# Editing a minibinder for the heme pocket of myoglobin

A histidine that ordinarily holds the heme iron of myoglobin is the landmark of this site. Around it lies a largely nonpolar pocket with a polar rim, approached here by a 90-residue minibinder through two helices.

Target myoglobin: MGLSDGEWQMVLNIWGKVEGDLAGHGQEVLISLFKAHPETLEKFDKFKNLKSEEEMKSSEDLKKHGCTVLTALGTILKKKGQHAAEIQPLAQSHATKHKIPVKYLEFISEVIIQVLKKRYSGDFGADAQGAMSKALELFRNDIAAKYKELGFQG

Starting binder: FRRRRRRRRIRELRREIEELERQKREIERIIEELRRRLEEAEEDDDDDNEEEIKELRDQIFFLFAFLFFDELYLYQLRQELREEIRELQQ

This is the structural model for those sequences.
Amino acid sequence: MGLSDGEWQMVLNIWGKVEGDLAGHGQEVLISLFKAHPETLEKFDKFKNLKSEEEMKSSEDLKKHGCTVLTALGTILKKKGQHAAEIQPLAQSHATKHKIPVKYLEFISEVIIQVLKKRYSGDFGADAQGAMSKALELFRNDIAAKYKELGFQG
Amino acid sequence: FRRRRRRRRIRELRREIEELERQKREIERIIEELRRRLEEAEEDDDDDNEEEIKELRDQIFFLFAFLFFDELYLYQLRQELREEIRELQQ
């Protein structure tokens, strides 16, 4: 079951605010992810010298990568669930080459919701939070469904 | 004028795609090494390595989020590049 037109409207309304500062939102999302997994930061040549949140905030490479993530996700959200063309080749590649369950997208989805709650408070209320959560879950579930069609345990 | 702006965009897209492909390959190399370590740890009969197995799995899952979005953005950039080239040739 997909989202209603009203739910998509709430998703895209908040995303319009995100697009006012993709670099800043992306930066906050990535810093939250790396703070949860600091040993992973050390494995990236571009990020291995970042030792503190202050240094992470100063990194142009990290800011650029966060912008990449949110730009890519924003394009998906704007399709309002009609994202099969984007998902199919990625699901095929990931199911055949990497063989990793879609669970890896759960944490970043949670971080995105928390960043939006922190930044927008009342403008991102319970109904909008629910709508965004449903949109991100639909995306993950559609990827998992494609994995299953290809014979990979999602 | 439109052709000159279009050729500039094509160069920008190619540069961005190349940079993202390099980052994707770096992530893939890291994942492959972590998978090798995970496979070795899982084949070991030593029960003392359960925490290492969990940590390796968590690192791999975290890196796949980055890999996924790099690949998604590459798909989007390559679509845009194809369209720009098509429009230039008309």
């Amino acid at each position: 079951m997909g989202l209603s037109d009203g739910e998509w409207q709430m998703v895209l309304n908040i995303w319009g605010k995100v697009e006012g500062d993709l670099a800043g939102h992306g930066q906050e999302v990535l810093i939250s992810l790396f703070k949860a997994h600091p040993e992973t930061l050390e494995k990236f040549d571009k990020f291995k010298n970042l030792k503190s949140e202050e240094e992470m905030k100063s990194s142009e490479d990290l800011k650029k990568h966060g912008c990449t993530v949110l730009t890519a996700l924003g394009t998906i959200l704007k399709k309002k669930g009609q994202h099969a063309a984007e998902i199919q080749p990625l699901a095929q590649s990931h199911a055949t080459k990497h063989k990793i369950p879609v669970k890896y997208l759960e944490f970043i989805s949670e971080v995105i919701i928390q960043v939006l709650k922190k930044r927008y408070s009342g403008d991102f209320g319970a109904d909008a939070q629910g709508a965004m959560s449903k949109a991100l879950e639909l995306f993950r579930n559609d990827i998992a469904a494609k994995y299953k069609e290809l014979g990979f345990q999602g | 004028f439109r052709r000159r702006r279009r050729r500039r965009r094509i160069r920008e897209l190619r540069r961005e795609i190349e940079e993202l492909e390099r980052q994707k390959r770096e992530i893939e190399r890291i994942i492959e090494e972590l998978r090798r370590r995970l496979e070795e740890a899982e084949e070991d009969d030593d029960d003392d390595n359960e925490e290492e197995i969990k940590e390796l799995r968590d690192q791999i899952f975290f890196l796949f989020a980055f890999l996924f979005f790099d690949e998604l953005y590459l798909y989007q950039l390559r679509q845009e590049l194809r369209e720009e080239i098509r429009e230039l040739q008309q």

All structures and binding outcomes here are computed predictions, and none is a measurement. Each trial edits the parent, meaning the best design so far, and is judged against it.

## Phe69Ile + Tyr75Asp

What follows from Phe69Ile + Tyr75Asp on the binder's second helix?

The pair is expected to reduce affinity sharply, and is discarded. In the parent, Phe69 sits among the target's Val69, Leu73, Leu105 and Ile108, while Tyr75 lies against target Glu86 and Pro89 and hydrogen-bonds to the Ala85 backbone. The variant cannot be placed reliably, so its contacts are unknown. A shorter side chain in the pocket and a negative charge beside Glu86 are both plausible liabilities.

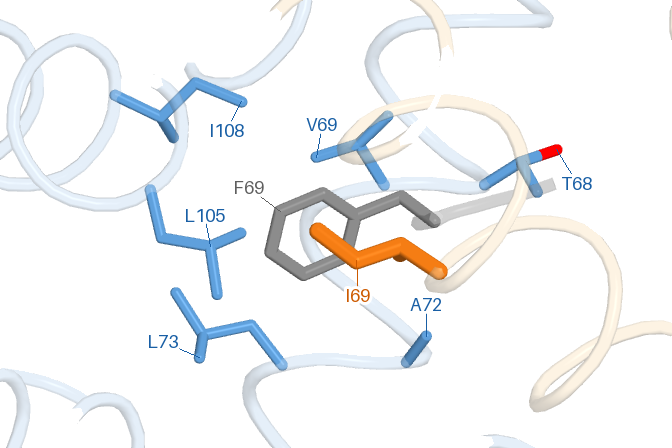
Phe69Ile near target Val69, Leu73, Leu105 and Ile108, with the old side chain gray, the new one orange and target residues blue. Throughout, dashed lines are the polar contacts of just the one model drawn; some don't hold up in repeat predictions, and the text doesn't count them.

## Glu19Asp + Phe68Gln

How does the binder fare with Glu19Asp + Phe68Gln?

It is expected to be a weaker binder, so the parent stays. On the first helix, Asp19 keeps the salt bridge to target Lys64 but loses the one to Lys46. Phe68 nestles among target Leu90, His94, Tyr104, Leu105, Phe139 and Ile143, whereas Gln68 only grazes that pocket. A polar amide probably suits these surroundings poorly, though either edit could contribute.

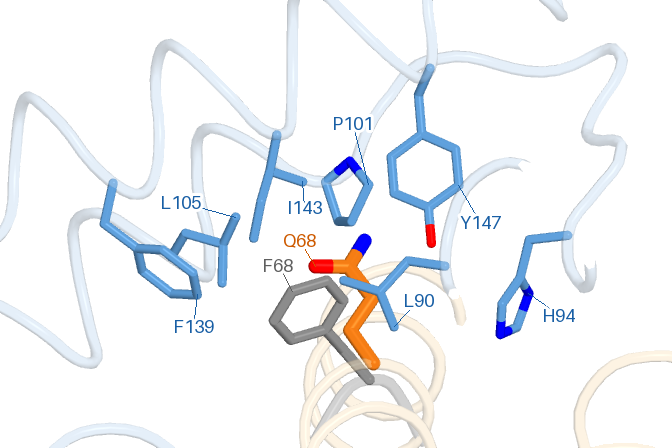
Phe68Gln with target Leu90, His94, Leu105, Phe139 and Ile143.

## Phe62His

What does Phe62His do on the second helix?

It scores below the parent and is dropped. Phe62 rests against target Leu33, Phe34, His37 and Thr40. Histidine trades Thr40 for Phe107 and adds a hydrogen bond to the target's Leu33 backbone. That bond may not repay the cost of burying a polar ring in a mostly oily patch.

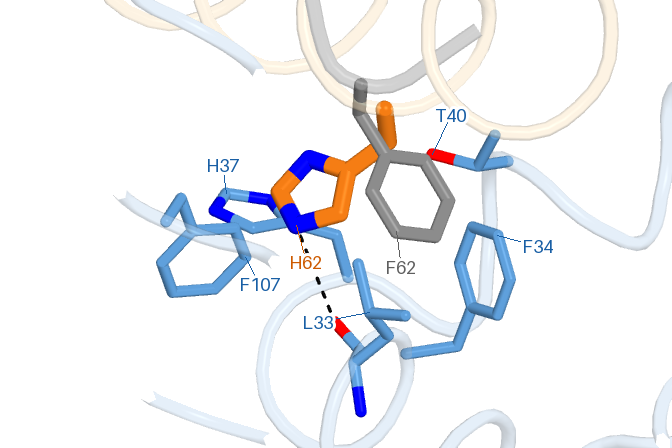
Phe62His with target Leu33, Phe34, His37, Thr40 and Phe107.

## Phe62Leu + Tyr73Arg

Where does Phe62Leu + Tyr73Arg leave the design?

The combination is expected to enhance affinity and becomes the parent. Leu62 keeps target Leu33, His37 and Thr40 but lets go of Phe34. Arg73 covers target Thr68, Thr71 and Ala72, as the tyrosine did. Elsewhere, binder Leu20 gains contact with target Thr68, and binder Phe66 with target Leu33. Leucine may fit more easily while staying nonpolar, and arginine's long stem can stand in for a ring, but neither edit can be credited alone.

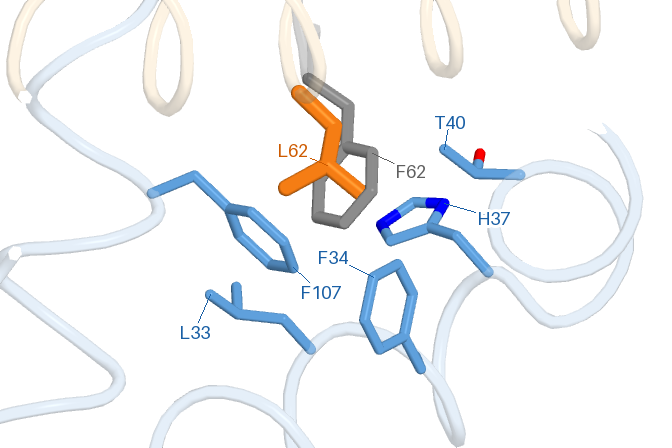
Phe62Leu with target Leu33, Phe34, His37 and Thr40.

## Leu20Phe + Ala65Ile

What comes of enlarging two binder side chains through Leu20Phe + Ala65Ile?

The variant is inferior by the score and is set aside. Phe20 touches target Thr68 just as leucine does. Ile65 adds target Leu33 and Ile108 to alanine's contact with Tyr104, but its binder neighbors Phe64 and Phe66 lose target His98 and Leu33, respectively. Crowding at binder position 65 is one possible explanation, although the edit is not tested alone.

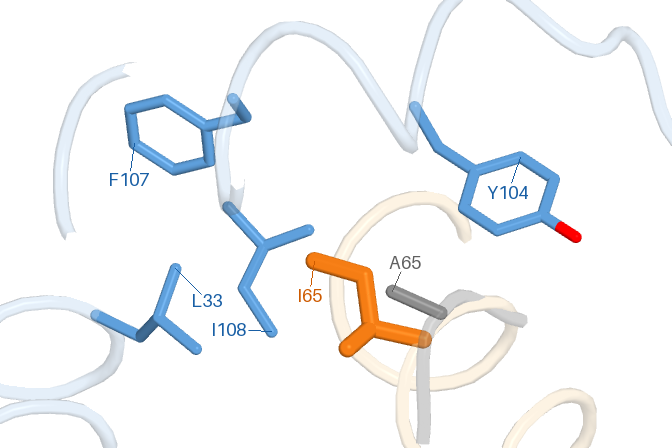
Ala65Ile with target Leu33, Tyr104 and Ile108.

## Glu26Pro

How does the first helix respond to Glu26Pro?

This edit is expected to reduce affinity, and the parent is retained. Glu26 leans on target Phe44 and hydrogen-bonds to the Asp45 backbone, despite that residue's matching charge. Pro26 makes no lasting contact with this target loop. Proline also lacks the backbone NH that a helix relies on, so local distortion may add to the loss.

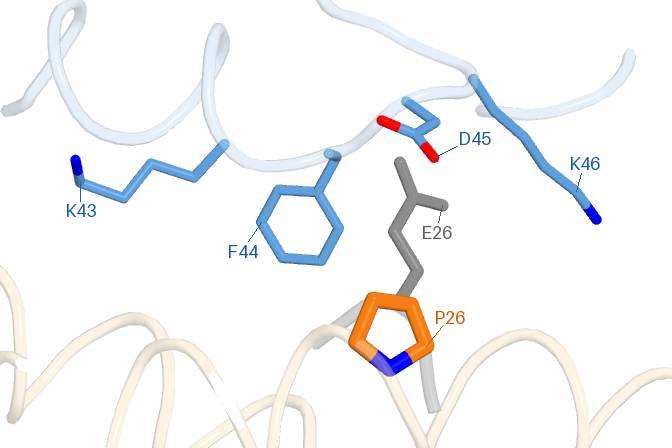
Glu26Pro beside target Lys43, Phe44, Asp45 and Lys46.

## Ile27Val + Tyr75Met

What is the effect of Ile27Val + Tyr75Met, one on each helix?

The design scores level with the parent, which stays. Val27 preserves the contact with target Phe44. Met75 gives up target Ala85, backbone hydrogen bond included, but keeps Glu86 and Pro89 and reaches Leu90. Both replacements supply nonpolar surface in much the same places, which may be enough.

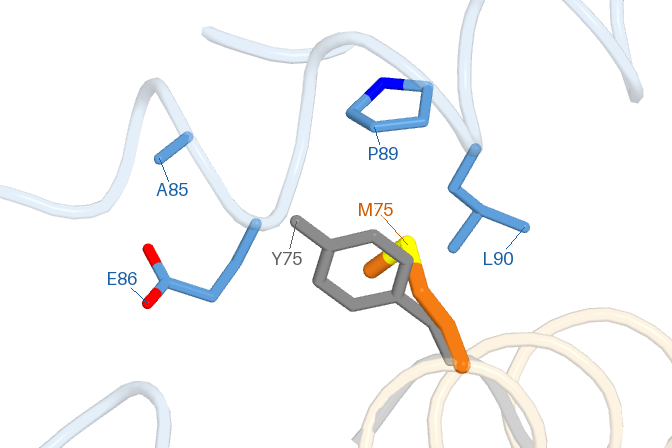
Tyr75Met with target Ala85, Glu86, Pro89 and Leu90.

## Phe69Met + Leu72Val

What happens to the binder under Phe69Met + Leu72Val?

It is expected to be a much weaker binder and is not kept. Met69 holds on to target Val69 but loses Leu73, Leu105 and Ile108. Val72 still meets target Ala72 and Ile76 but falls short of Leu90. Both residues remain hydrophobic, so the likely trouble is an underfilled pocket. The earlier large loss also removed Phe69, which suggests that its ring matters, though each trial includes another edit.

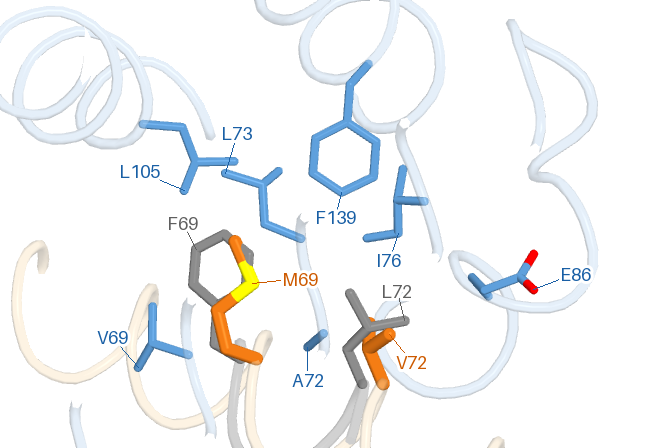
Phe69Met + Leu72Val with target Val69, Ala72, Leu73, Ile76 and Leu105.

## Glu33Asn

How does Glu33Asn on the first helix compare with the parent?

It is expected to leave affinity essentially unchanged, and is not adopted. Neither glutamate nor asparagine maintains contact with myoglobin here, so removing the charge presumably has little to act on.

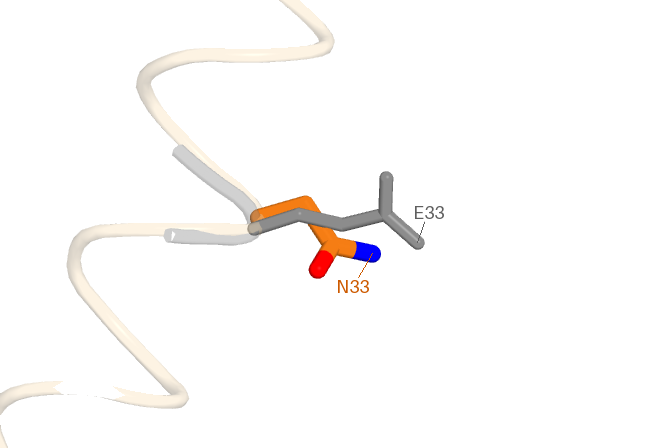
Glu33Asn, with no target residue near enough to be drawn.

## Leu63Phe

What does a ring bring to the second helix in Leu63Phe?

The score is about the same, so leucine remains. Leu63 lies against target Thr40 and Phe44, and phenylalanine keeps both while adding Lys43. Meanwhile, binder Gln23 and Tyr75 lose their packing against target His65 and Ala85, respectively. There seems to be room for a ring, but no net reward for it.

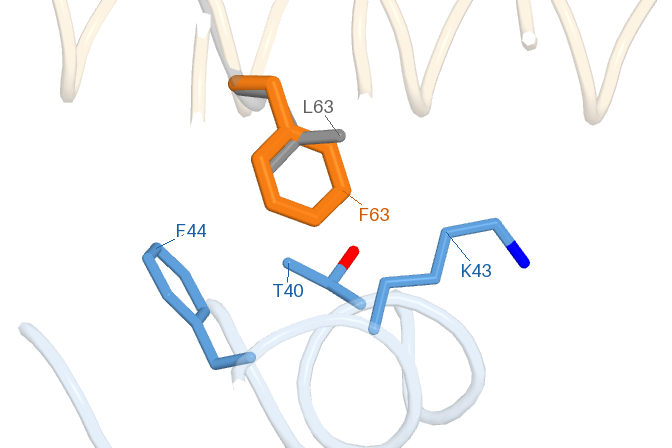
Leu63Phe with target Thr40, Lys43 and Phe44.

## Phe66Tyr + Glu71Asn

How do the predictions treat Phe66Tyr + Glu71Asn?

The pair scores below the parent and goes no further. Phe66 contacts target Leu30, Leu33, Phe34 and His65, whereas Tyr66 keeps only His65 of these and turns toward Phe44 and Phe47. Asn71 preserves the hydrogen bond to target His94, the landmark histidine, but no longer presses against it or Leu90. The binder also shifts, and its Gln23 loses target His65. The added hydroxyl may be unwelcome in a nonpolar recess, though the shorter Asn71 could share the blame.

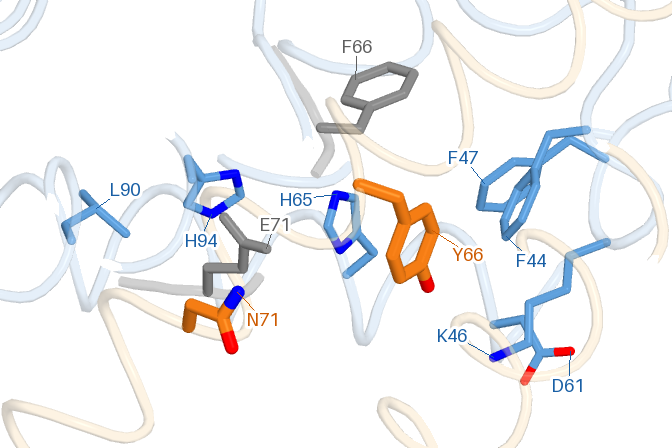
Phe66Tyr + Glu71Asn with target Phe44, Phe47, His65, Leu90 and His94.

## Phe68Ile

What results from Phe68Ile, inside the pocket?

The variant is on a par with the parent by the score, and Phe68 stays. Isoleucine retains target Leu90, His94 and Tyr104 while losing Leu105, Phe139 and Ile143. Binder Phe64 and Phe66 pick up target His94 and Phe44, respectively, perhaps compensating. Set beside the glutamine trial, this suggests that nonpolar character counts for more here than the ring does.

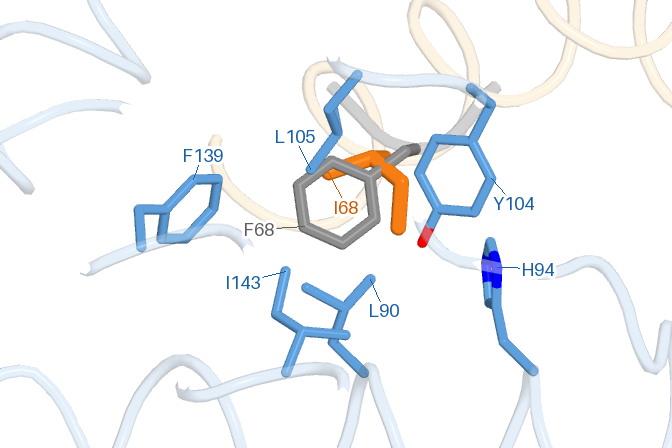
Phe68Ile with target Leu90, His94, Tyr104, Leu105, Phe139 and Ile143.

## Tyr75His

How does the binder do with Tyr75His at the pocket's edge?

No appreciable change in affinity is expected, and the parent stands. Histidine only brushes target Ala85, Glu86 and Pro89, and it lacks tyrosine's hydrogen bond to the Ala85 backbone. As with methionine, that bond appears dispensable, although this says little about the charged aspartate tried earlier.

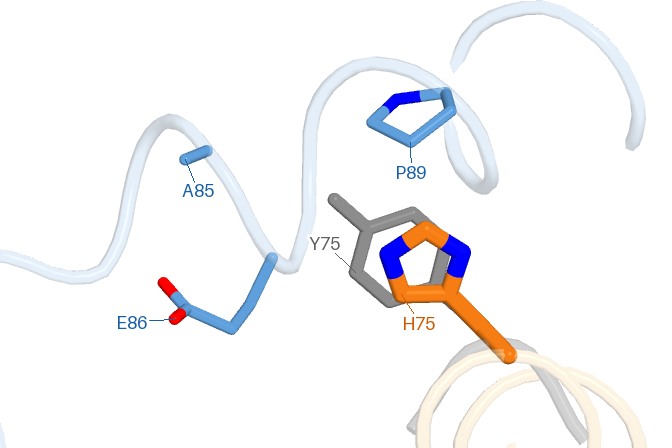
Tyr75His with target Ala85, Glu86 and Pro89.

## Phe66Ile

What follows from Phe66Ile in the second helix?

The design is expected to be a stronger binder, and it takes over as the parent. Ile66 keeps target Leu30, Phe34 and His65 while releasing Leu33. Elsewhere, binder Leu34 meets target Lys43, binder Glu55 hydrogen-bonds to target His37, and binder Phe61 reaches target Lys103, though other contacts lapse. A compact nonpolar side chain may let the helix settle more comfortably, which would also fit the loss seen with the bulkier, more polar tyrosine.

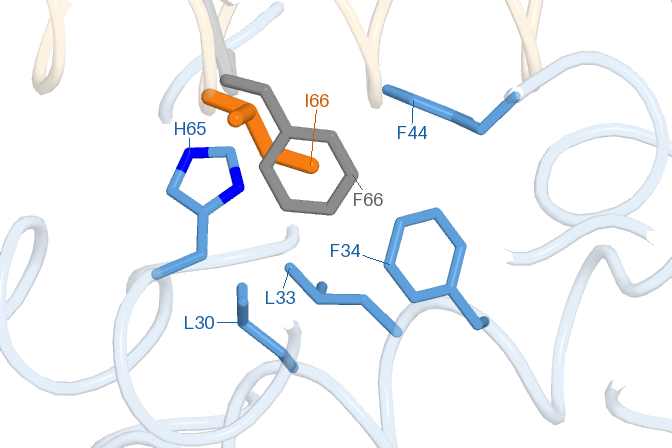
Phe66Ile with target Leu30, Leu33, Phe34 and His65.

## Leu20Val + Phe61Gly

What comes of trimming two binder side chains through Leu20Val + Phe61Gly?

The result scores much like the parent, which is kept. Val20 still touches target Thr68. Phe61 spreads over target Ile100, Lys103 and Tyr104, whereas glycine scarcely reaches Tyr104. Binder Gln23 moves its hydrogen bond from target His65 to Thr68, and binder Gln76 gains one to target Glu86. The contacts do not clearly explain why losing a whole ring costs so little.

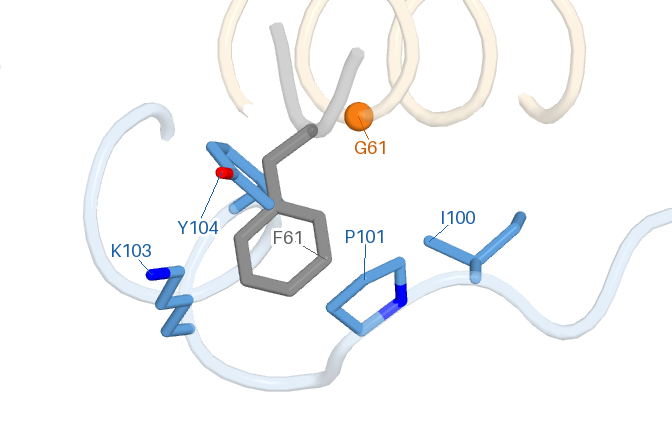
Phe61Gly with target Ile100, Pro101, Lys103 and Tyr104.

## Ile30Ala + Tyr75His

Where does Ile30Ala + Tyr75His place the design?

Affinity is expected to stay about the same, and neither edit is carried forward. Ala30 keeps target Lys43 but loses Phe44. His75 merely skims target Ala85 and Pro89, where tyrosine rests on Glu86 and Pro89. New salt bridges, from binder Glu19 to target Lys46 and binder Glu33 to target Lys43, may offset the reduced packing.

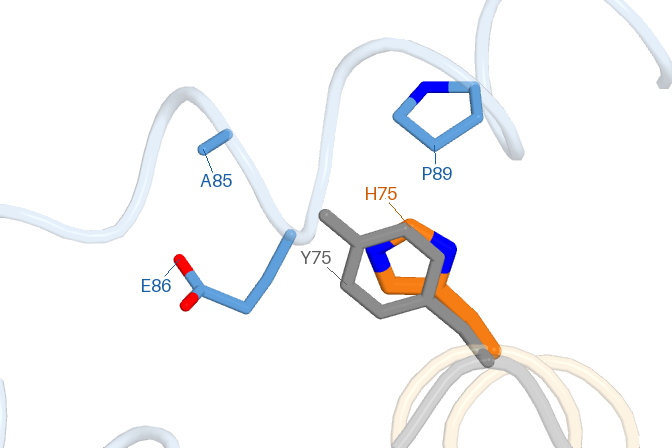
Tyr75His beside target Ala85, Glu86 and Pro89.

## The resulting design

The best design overall carries Phe62Leu + Tyr73Arg + Phe66Ile. It scores far above the starting binder, and its interface is predicted with confidence.

Final binder: FRRRRRRRRIRELRREIEELERQKREIERIIEELRRRLEEAEEDDDDDNEEEIKELRDQIFLLFAILFFDELRLYQLRQELREEIRELQQ

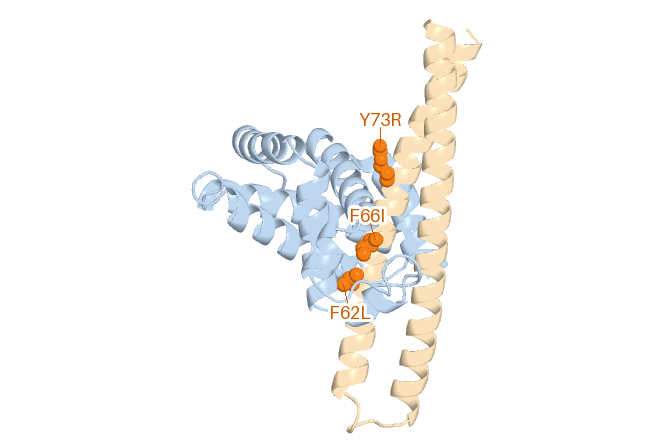
The whole final complex, with myoglobin pale blue, the binder pale orange and side chains that differ from the start as orange spheres.

## What myoglobin wants from a binder

The predictions favor a second helix that fills the pocket with nonpolar side chains of the right size. Binder Phe69 and Leu72 are best kept, the first against target Val69, Leu73, Leu105 and Ile108, the second against target Ala72, Ile76 and Leu90, although the evidence comes from paired edits. Binder position 68 accepts phenylalanine or isoleucine. Near target Leu30, Leu33 and Phe34, compact aliphatic residues are favored: isoleucine at binder position 66 and, less certainly, leucine at 62.

Among the polar contacts, the favored design hydrogen-bonds through Glu26 to the target's Asp45 backbone and through Glu71 to target His94, while its Arg73 lies across target Thr68, Thr71 and Ala72. Binder positions 27, 30, 33, 61, 63 and 75 appear more forgiving.

The predictions argue against histidine at binder position 62 and proline at 26. More tentatively, they disfavor polar groups at 66 and 68, extra bulk at 65, and any loss of reach at 69 and 72. In these models, how well a side chain fits seems to matter more than how many neighbors it touches.